Engineer: What surface does this minibinder cover on the bacterial aromatic compound degradation protein PaaI?

Target: MTDKDLTAFIHERMPLCATLGMRAIKLAADEVVFTLDWAPGLCTSGGMIHGGTVMALADAAGGAAAFANLPEGASGTSTIESKTNFLGAVREGTVSARAKPLHVGGSTIVIETELRNDAGKLIAKVTQTQTVLRPRT

Starting binder: GEELAEWLLKRVKKHMKREGLEGPAAHDTAMRIYILLQKAVKEAEKKGISDKELEKRMDKIAEKKIKKLKQ

Predicted complex (target, then binder):
């Protein structure tokens, strides 16, 4: 694990990340990187990582990226939309999700995530729209 | 890198533990502190701020966010 403490930190906050075995490599405002290893429990009947698993990895990384860009006074984010284009299969090895802010506004944050296999091939691309939540005054 | 992340997480955990803050209600605050501390480190590198001054700023950031959580 490239960062055992960072992964534990994310697992406590996002229990689904622990359930699916995600690792946190980088958590910063300009980029979030999570990874997921191929495992039989994460696959389609055909032995490739399930599209839903790919979407969950991207949602976790993108959600964290949006949270890392929250303006002062904001309490959190909520996902409005997420669109995934599936561009390749993963039958072994590791998938990386690299999430970067595409737009950071006072009310709306848009995150773009590229998912790649060990060879660096783009296997999915995700765009997420997050609303900025604010406490009532 | 990875050593910086571990160091920052230790500081976040130290502040949260000292204040007795655990569980889901504190998770978002801990993550917010981590991100703010990381930004402070990057700014210190750009501006040549001493390690001693950086640590003081980091403690102030953590204390401020924990105070807000307890309100």
């Amino acid at each position: 694990m490239t960062d055992k403490d960072l992964t534990a930190f994310i697992h406590e906050r996002m229990p689904l990340c622990a359930t699916l075995g995600m690792r946190a490599i980088k958590l910063a405002a300009d980029e979030v990187v999570f990874t997921l290893d191929w495992a039989p429990g994460l696959c389609t009947s055909g032995g490739m990582i399930h599209g839903g698993t790919v979407m969950a990895l991207a949602d976790a990384a993108g959600g964290a990226a949006a949270f890392a860009n929250l303006p002062e006074g904001a309490s959190g984010t909520s996902t409005i939309e997420s669109k995934t284009n599936f561009l390749g299969a993963v039958r072994e090895g590791t998938v990386s999700a690299r999430a970067k802010p595409l737009h950071v506004g006072g009310s709306t944050i848009v995150i773009e995530t590229e998912l790649r296999n060990d060879a660096g091939k783009l296997i999915a691309k995700v765009t997420q729209t997050q609303t900025v939540l604010r406490p009532r005054t | 890198g990875e050593e910086l992340a571990e160091w920052l997480l230790k500081r976040v955990k130290k502040h949260m533990k000292r204040e007795g803050l655990e569980g889901p209600a504190a998770h978002d605050t801990a993550m917010r502190i981590y991100i703010l501390l990381q930004k402070a480190v990057k700014e210190a590198e750009k501006k040549g701020i001493s390690d001693k001054e950086l640590e003081k700023r980091m403690d102030k950031i953590a204390e401020k966010k924990i105070k807000k959580l307890k309100q």

Analyst: It covers a hydrophobic patch formed by two helices and a strand, bordered by charged residues and loops. None of these binders has been made or assayed, so structures and outcomes alike are predictions.

The binder's second helix lies across target Phe9, Leu27, Phe67 and Ala68. Its first helix meets the target's N-terminal end, and its third reaches target Glu72. Each trial edits the reference, meaning the best binder so far.

Engineer: What does Arg32Tyr + Tyr34Phe + Gln38Asp do?

Analyst: It is predicted to destabilize the complex severely. In the reference, binder Arg32 and Gln38 hydrogen-bond to the target backbone at Pro71 and Leu27, while binder Tyr34 covers target Leu6, Phe9 and Leu27. The variant cannot be placed reliably, and no single edit can be blamed.

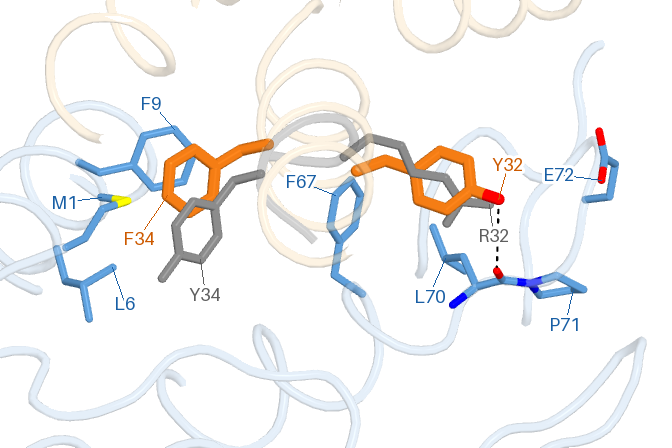
Arg32Tyr and Tyr34Phe near target Phe9, Phe67 and Pro71, with old side chains gray, new ones orange and target residues blue. Only one of the repeated predictions is pictured each time, with dashes for its possible hydrogen bonds; some don't hold up in repeat predictions, and the text doesn't count them.

Engineer: And Glu2Asp + Lys68Tyr?

Analyst: Predicted stability is about unchanged, so the reference stays. Binder Asp2 adds a backbone hydrogen bond to target Thr2, while binder position 68 loses its salt bridge with target Glu72. These effects may cancel, or both may be small.

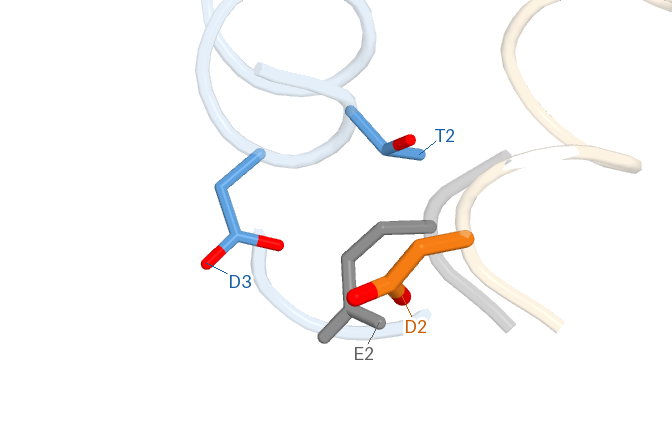
Glu2Asp beside target Thr2 and Asp3.

Engineer: What about Gln38Phe?

Analyst: It is predicted to stabilize the complex and joins the reference. The side chain still rests on target Ala28 but gives up the backbone hydrogen bond. Elsewhere, binder Asp28 gains a salt bridge with target Arg13, so the benefit may be indirect.

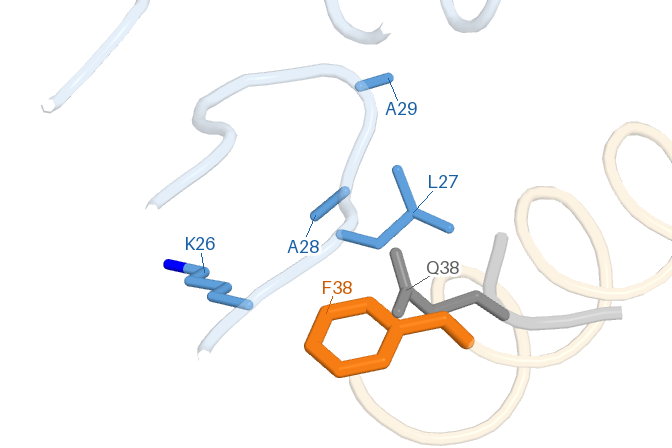
Gln38Phe beside target Leu27 and Ala28.

Engineer: How does Ala5Trp + Tyr34Phe fare?

Analyst: Strong destabilization is predicted. The binder sits differently, with its Trp5 on target Phe9 and Arg13, and its position 34 moving from target Leu6 and Leu27 to Phe9 and Phe67. The tryptophan may compete with the second helix, though the lost hydroxyl could also matter.

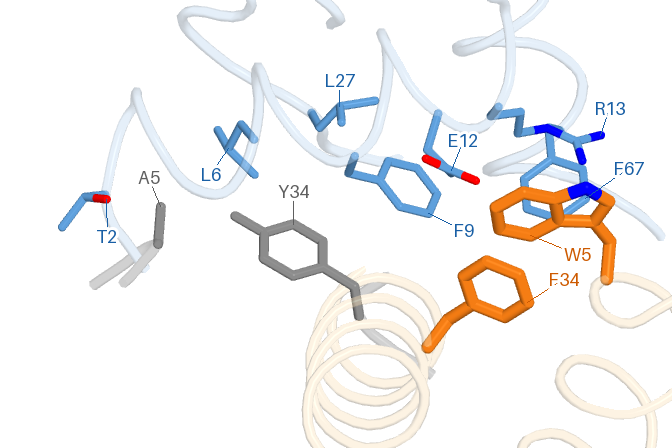
Ala5Trp and Tyr34Phe among target Phe9, Arg13 and Phe67.

Engineer: Glu2Asp + Ala30Val?

Analyst: The modelled complex is about as stable, and the reference stands. The binder shifts, with its positions 2 and 30 leaving target Thr2 and Phe9, respectively. The contacts do not explain why this costs so little.

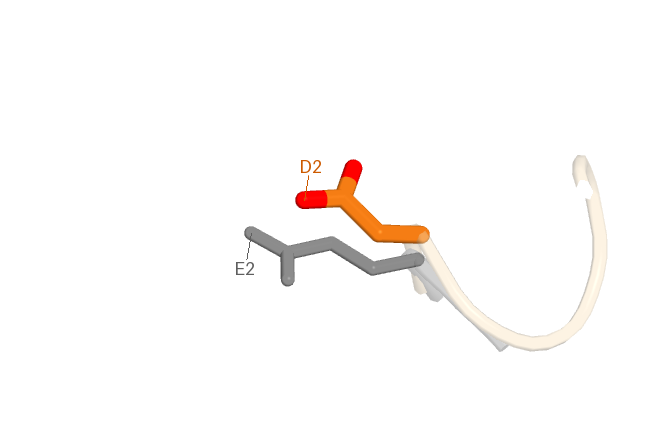
Glu2Asp, with the old binder overlaid on the new pose.

Engineer: What happens with Glu3Tyr + Glu6Lys + His27Ser?

Analyst: They are predicted to destabilize the complex greatly. No dependable arrangement emerges. Binder Glu3 has no lasting contact to lose, and binder Lys6 should relieve repulsion from target Asp5. Serine may be too short to replace histidine against target Glu12 and Arg13, but that edit is not isolated.

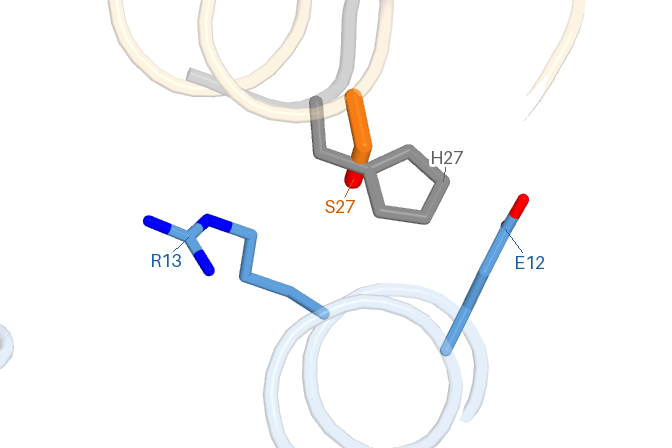
His27Ser beside target Glu12 and Arg13.

Engineer: And Tyr34Leu alone?

Analyst: It is expected to destabilize the complex sharply. The tyrosine lies against target Leu6 and Leu27, and with leucine the binder has no clear placement. Hydrophobic character alone seems insufficient here.

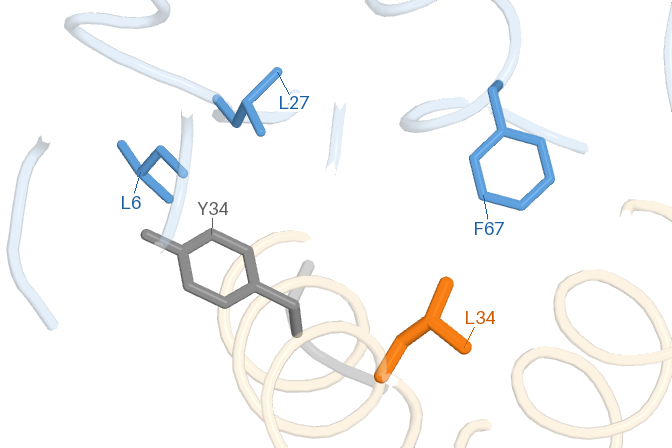
Tyr34Leu near target Leu6, Leu27 and Phe67.

Engineer: Met31Phe + Lys65Arg + Lys68Asn?

Analyst: This set is predicted to destabilize the complex. Binder Phe31 keeps methionine's contacts with target Phe9, Arg13, Leu27, Ala64 and Phe67, adding Ala68. Binder Arg65 retains a salt bridge to target Glu72, which binder Asn68 only grazes. The cost could lie in that lost charge pair or in the ring's fit.

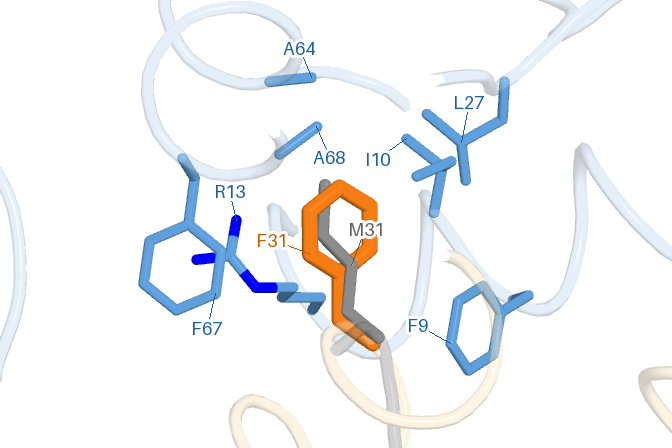
Met31Phe among target Phe9, Leu27, Ala64 and Phe67.

Engineer: What about Asp28Val?

Analyst: The prediction is severe destabilization. The aspartate pairs with target Arg13 and touches target Phe67. Valine cannot form that salt bridge, which may be why the binder's position becomes uncertain.

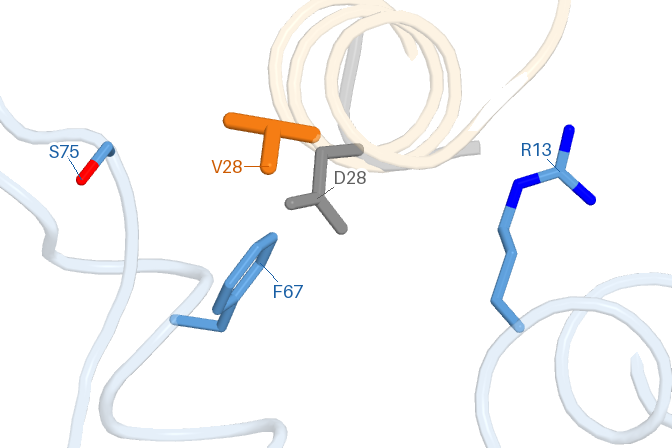
Asp28Val near target Arg13 and Phe67.

Engineer: Ala30Trp + Tyr34Glu + Lys68Asn?

Analyst: Together they are predicted to destabilize the complex heavily. They would put bulk beside target Phe9, bring charge to target Leu6 and Leu27, and remove a partner of target Glu72. Any could contribute, and there is no trustworthy structure to inspect.

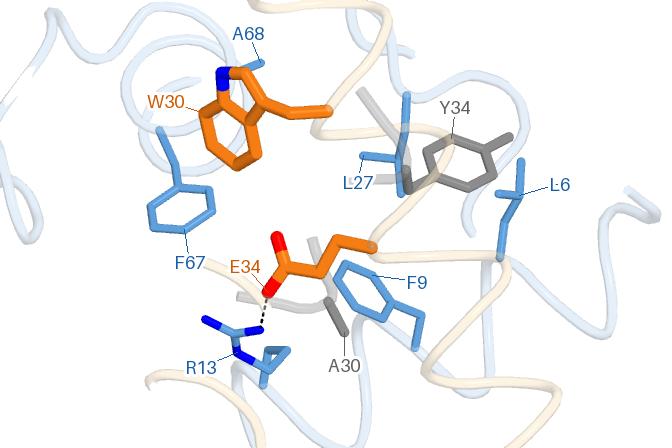
Ala30Trp and Tyr34Glu near target Leu6, Phe9 and Leu27.

Engineer: What does Glu2Lys do?

Analyst: It strongly destabilizes the modelled complex. The glutamate rests on target Thr2, whereas the lysine, in a repositioned binder, lies near the similarly charged target Arg13. Charge may be the problem, since both trials with aspartate here hold level.

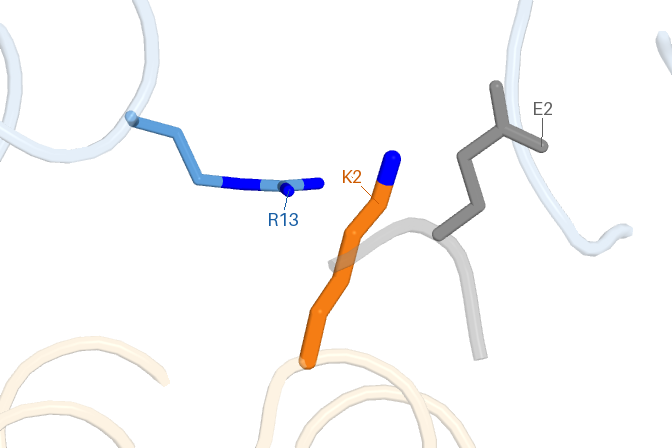
Glu2Lys near target Arg13, with the old binder overlaid on the new pose.

Engineer: Glu6Arg + Ile35Met?

Analyst: The pair is predicted to destabilize the complex severely, leaving its geometry unresolved. Binder Ile35 sits on target Leu27, Ala28 and Ala68, where flexible methionine may fit less snugly. Arginine should complement target Asp5, yet both trials with a positive residue at binder position 6 fare badly, neither isolating it.

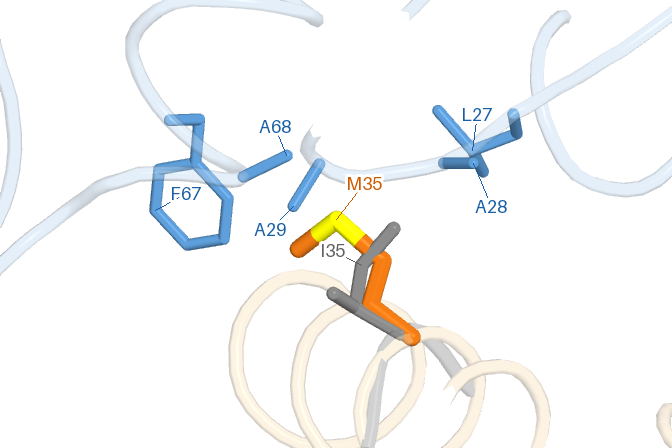
Ile35Met near target Leu27, Ala28 and Ala68, with the variant overlaid on the earlier pose.

Engineer: And Met31Ile?

Analyst: It destabilizes the computed complex. The binder moves, and this side chain leaves the pocket around target Phe9, Ala64 and Phe67 for target Ala28 and Ala68. Shorter, branched isoleucine probably lacks methionine's reach.

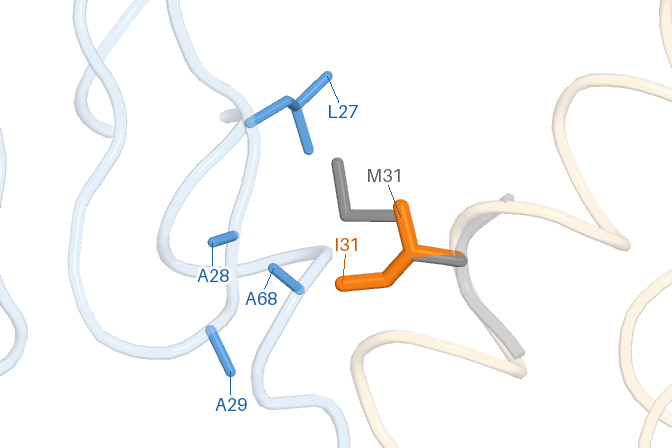
Met31Ile near target Ala28 and Ala68, with the old binder overlaid on the new pose.

Engineer: How about Glu6Asp + Lys68Arg?

Analyst: Predicted stability holds level, and the reference remains. Both edits conserve charge: binder Asp6 still faces the like charge of target Asp5, and binder Arg68 keeps the salt bridge with target Glu72.

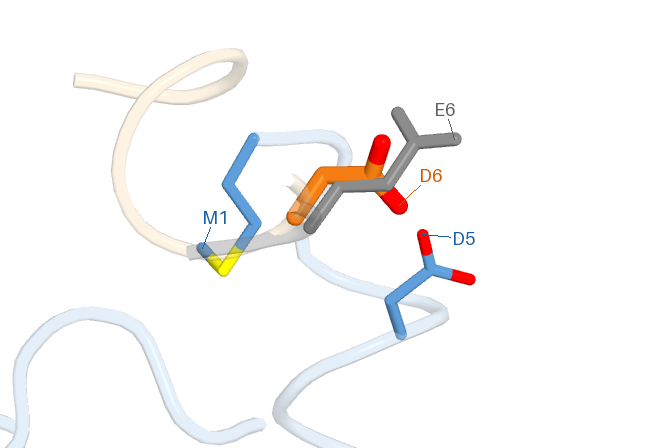
Glu6Asp near target Met1 and Asp5.

Engineer: His27Lys + Met31Tyr?

Analyst: They are predicted to stabilize the complex, and both enter the reference. Binder Lys27 lies against target Glu12 and Arg13, as histidine does. Binder Tyr31 keeps methionine's pocket contacts and adds a hydrogen bond to the backbone of target Ala64. Phenylalanine lacks the hydroxyl for that bond, a plausible advantage for tyrosine, although lysine may share the credit.

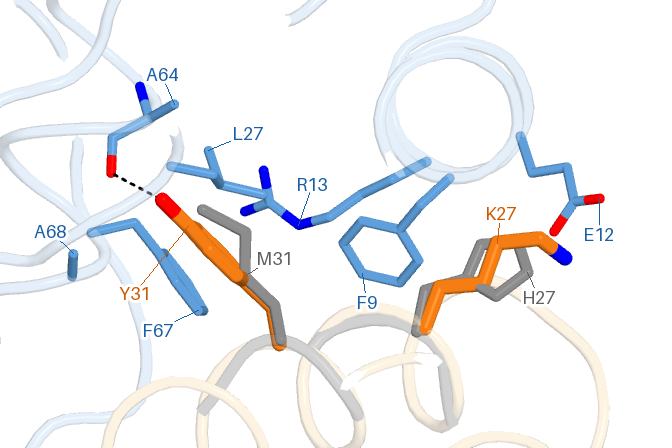
His27Lys and Met31Tyr among target Glu12, Arg13, Ala64 and Phe67.

Engineer: What about Arg18Lys + Ala30Phe + Phe38Gln?

Analyst: The combination is expected to stabilize the complex and becomes the reference. Binder position 18 stays off the interface. Binder Phe30 offers target Phe9 a broader surface than alanine, and binder Gln38 restores the hydrogen bond to the backbone of target Leu27. Binder Tyr34 also gains contact with target Met1 and Leu6. Whether reversing the earlier Gln38Phe itself helps is unclear.

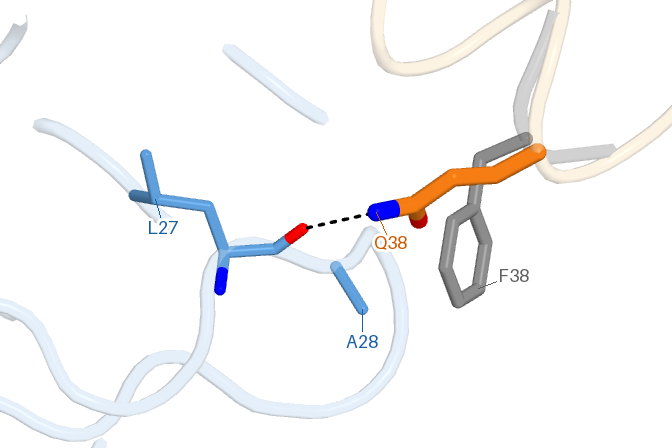
Phe38Gln beside target Leu27 and Ala28.

Engineer: Lys13Asp + Phe30Tyr + Arg32Gln?

Analyst: A large destabilization is predicted. Binder position 13 loses its salt bridge with target Glu12, and binder position 32 its hydrogen bond to the backbone of target Ala74. The bridge from binder Lys65 to target Glu72 also disappears. Binder Tyr30 still meets target Phe9, so the polar losses seem the likelier cause.

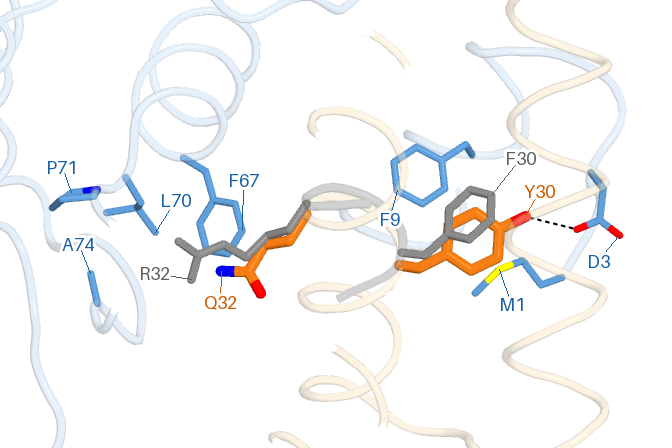
Phe30Tyr and Arg32Gln near target Phe9, Phe67 and Ala74.

Engineer: And Tyr31Glu + Gln38Leu + Lys64Arg?

Analyst: These are predicted to destabilize the complex drastically, with no reliable placement. Glutamate would bury charge in the largely hydrophobic pocket, and leucine cannot make glutamine's hydrogen bond. Either could be responsible, while binder Lys64 only brushes target Glu72.

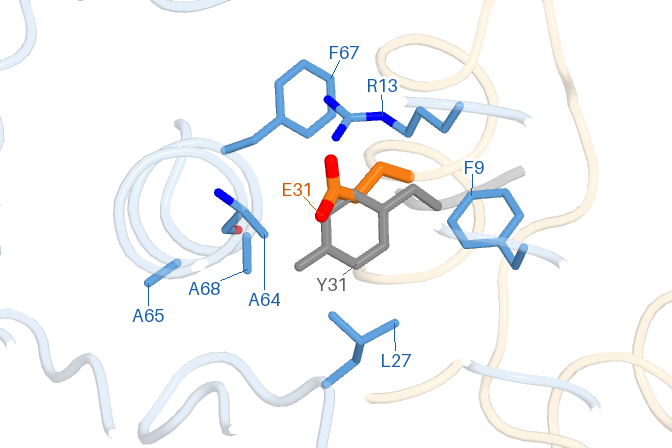
Tyr31Glu among target Phe9, Leu27, Ala64 and Phe67, with the variant overlaid on the earlier pose.

Engineer: Which design is best overall?

Analyst: The one carrying Arg18Lys + His27Lys + Ala30Phe + Met31Tyr, with Gln38 restored. Its complex is predicted to be far more stable than the starting one, with a confidently modelled interface.

Final binder: GEELAEWLLKRVKKHMKKEGLEGPAAKDTFYRIYILLQKAVKEAEKKGISDKELEKRMDKIAEKKIKKLKQ

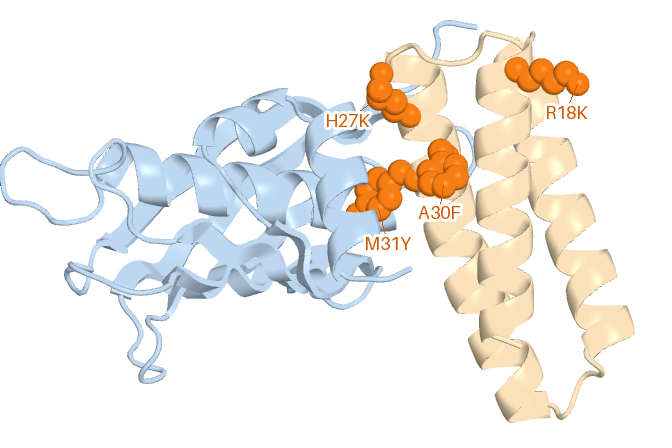
The whole final complex, with target pale blue, binder pale orange and side chains that differ from the start as orange spheres.

Engineer: What does this target want from a binder?

Analyst: The predictions favor a second helix with Tyr31 filling the pocket and bonding to target Ala64, Tyr34 over target Leu6 and Leu27, and, less certainly, Phe30 and Ile35 alongside. Around that core they favor polar partners: binder Asp28 for target Arg13, binder Lys13 and Lys27 near target Glu12, a positive binder residue 65 for target Glu72, and binder Arg32 reaching the target backbone. Binder position 38 accepts glutamine or phenylalanine.

In the binder, they disfavor lysine at 2, valine at 28, isoleucine at 31 and leucine at 34. Combined edits also suggest keeping acidic side chains out of positions 31 and 34.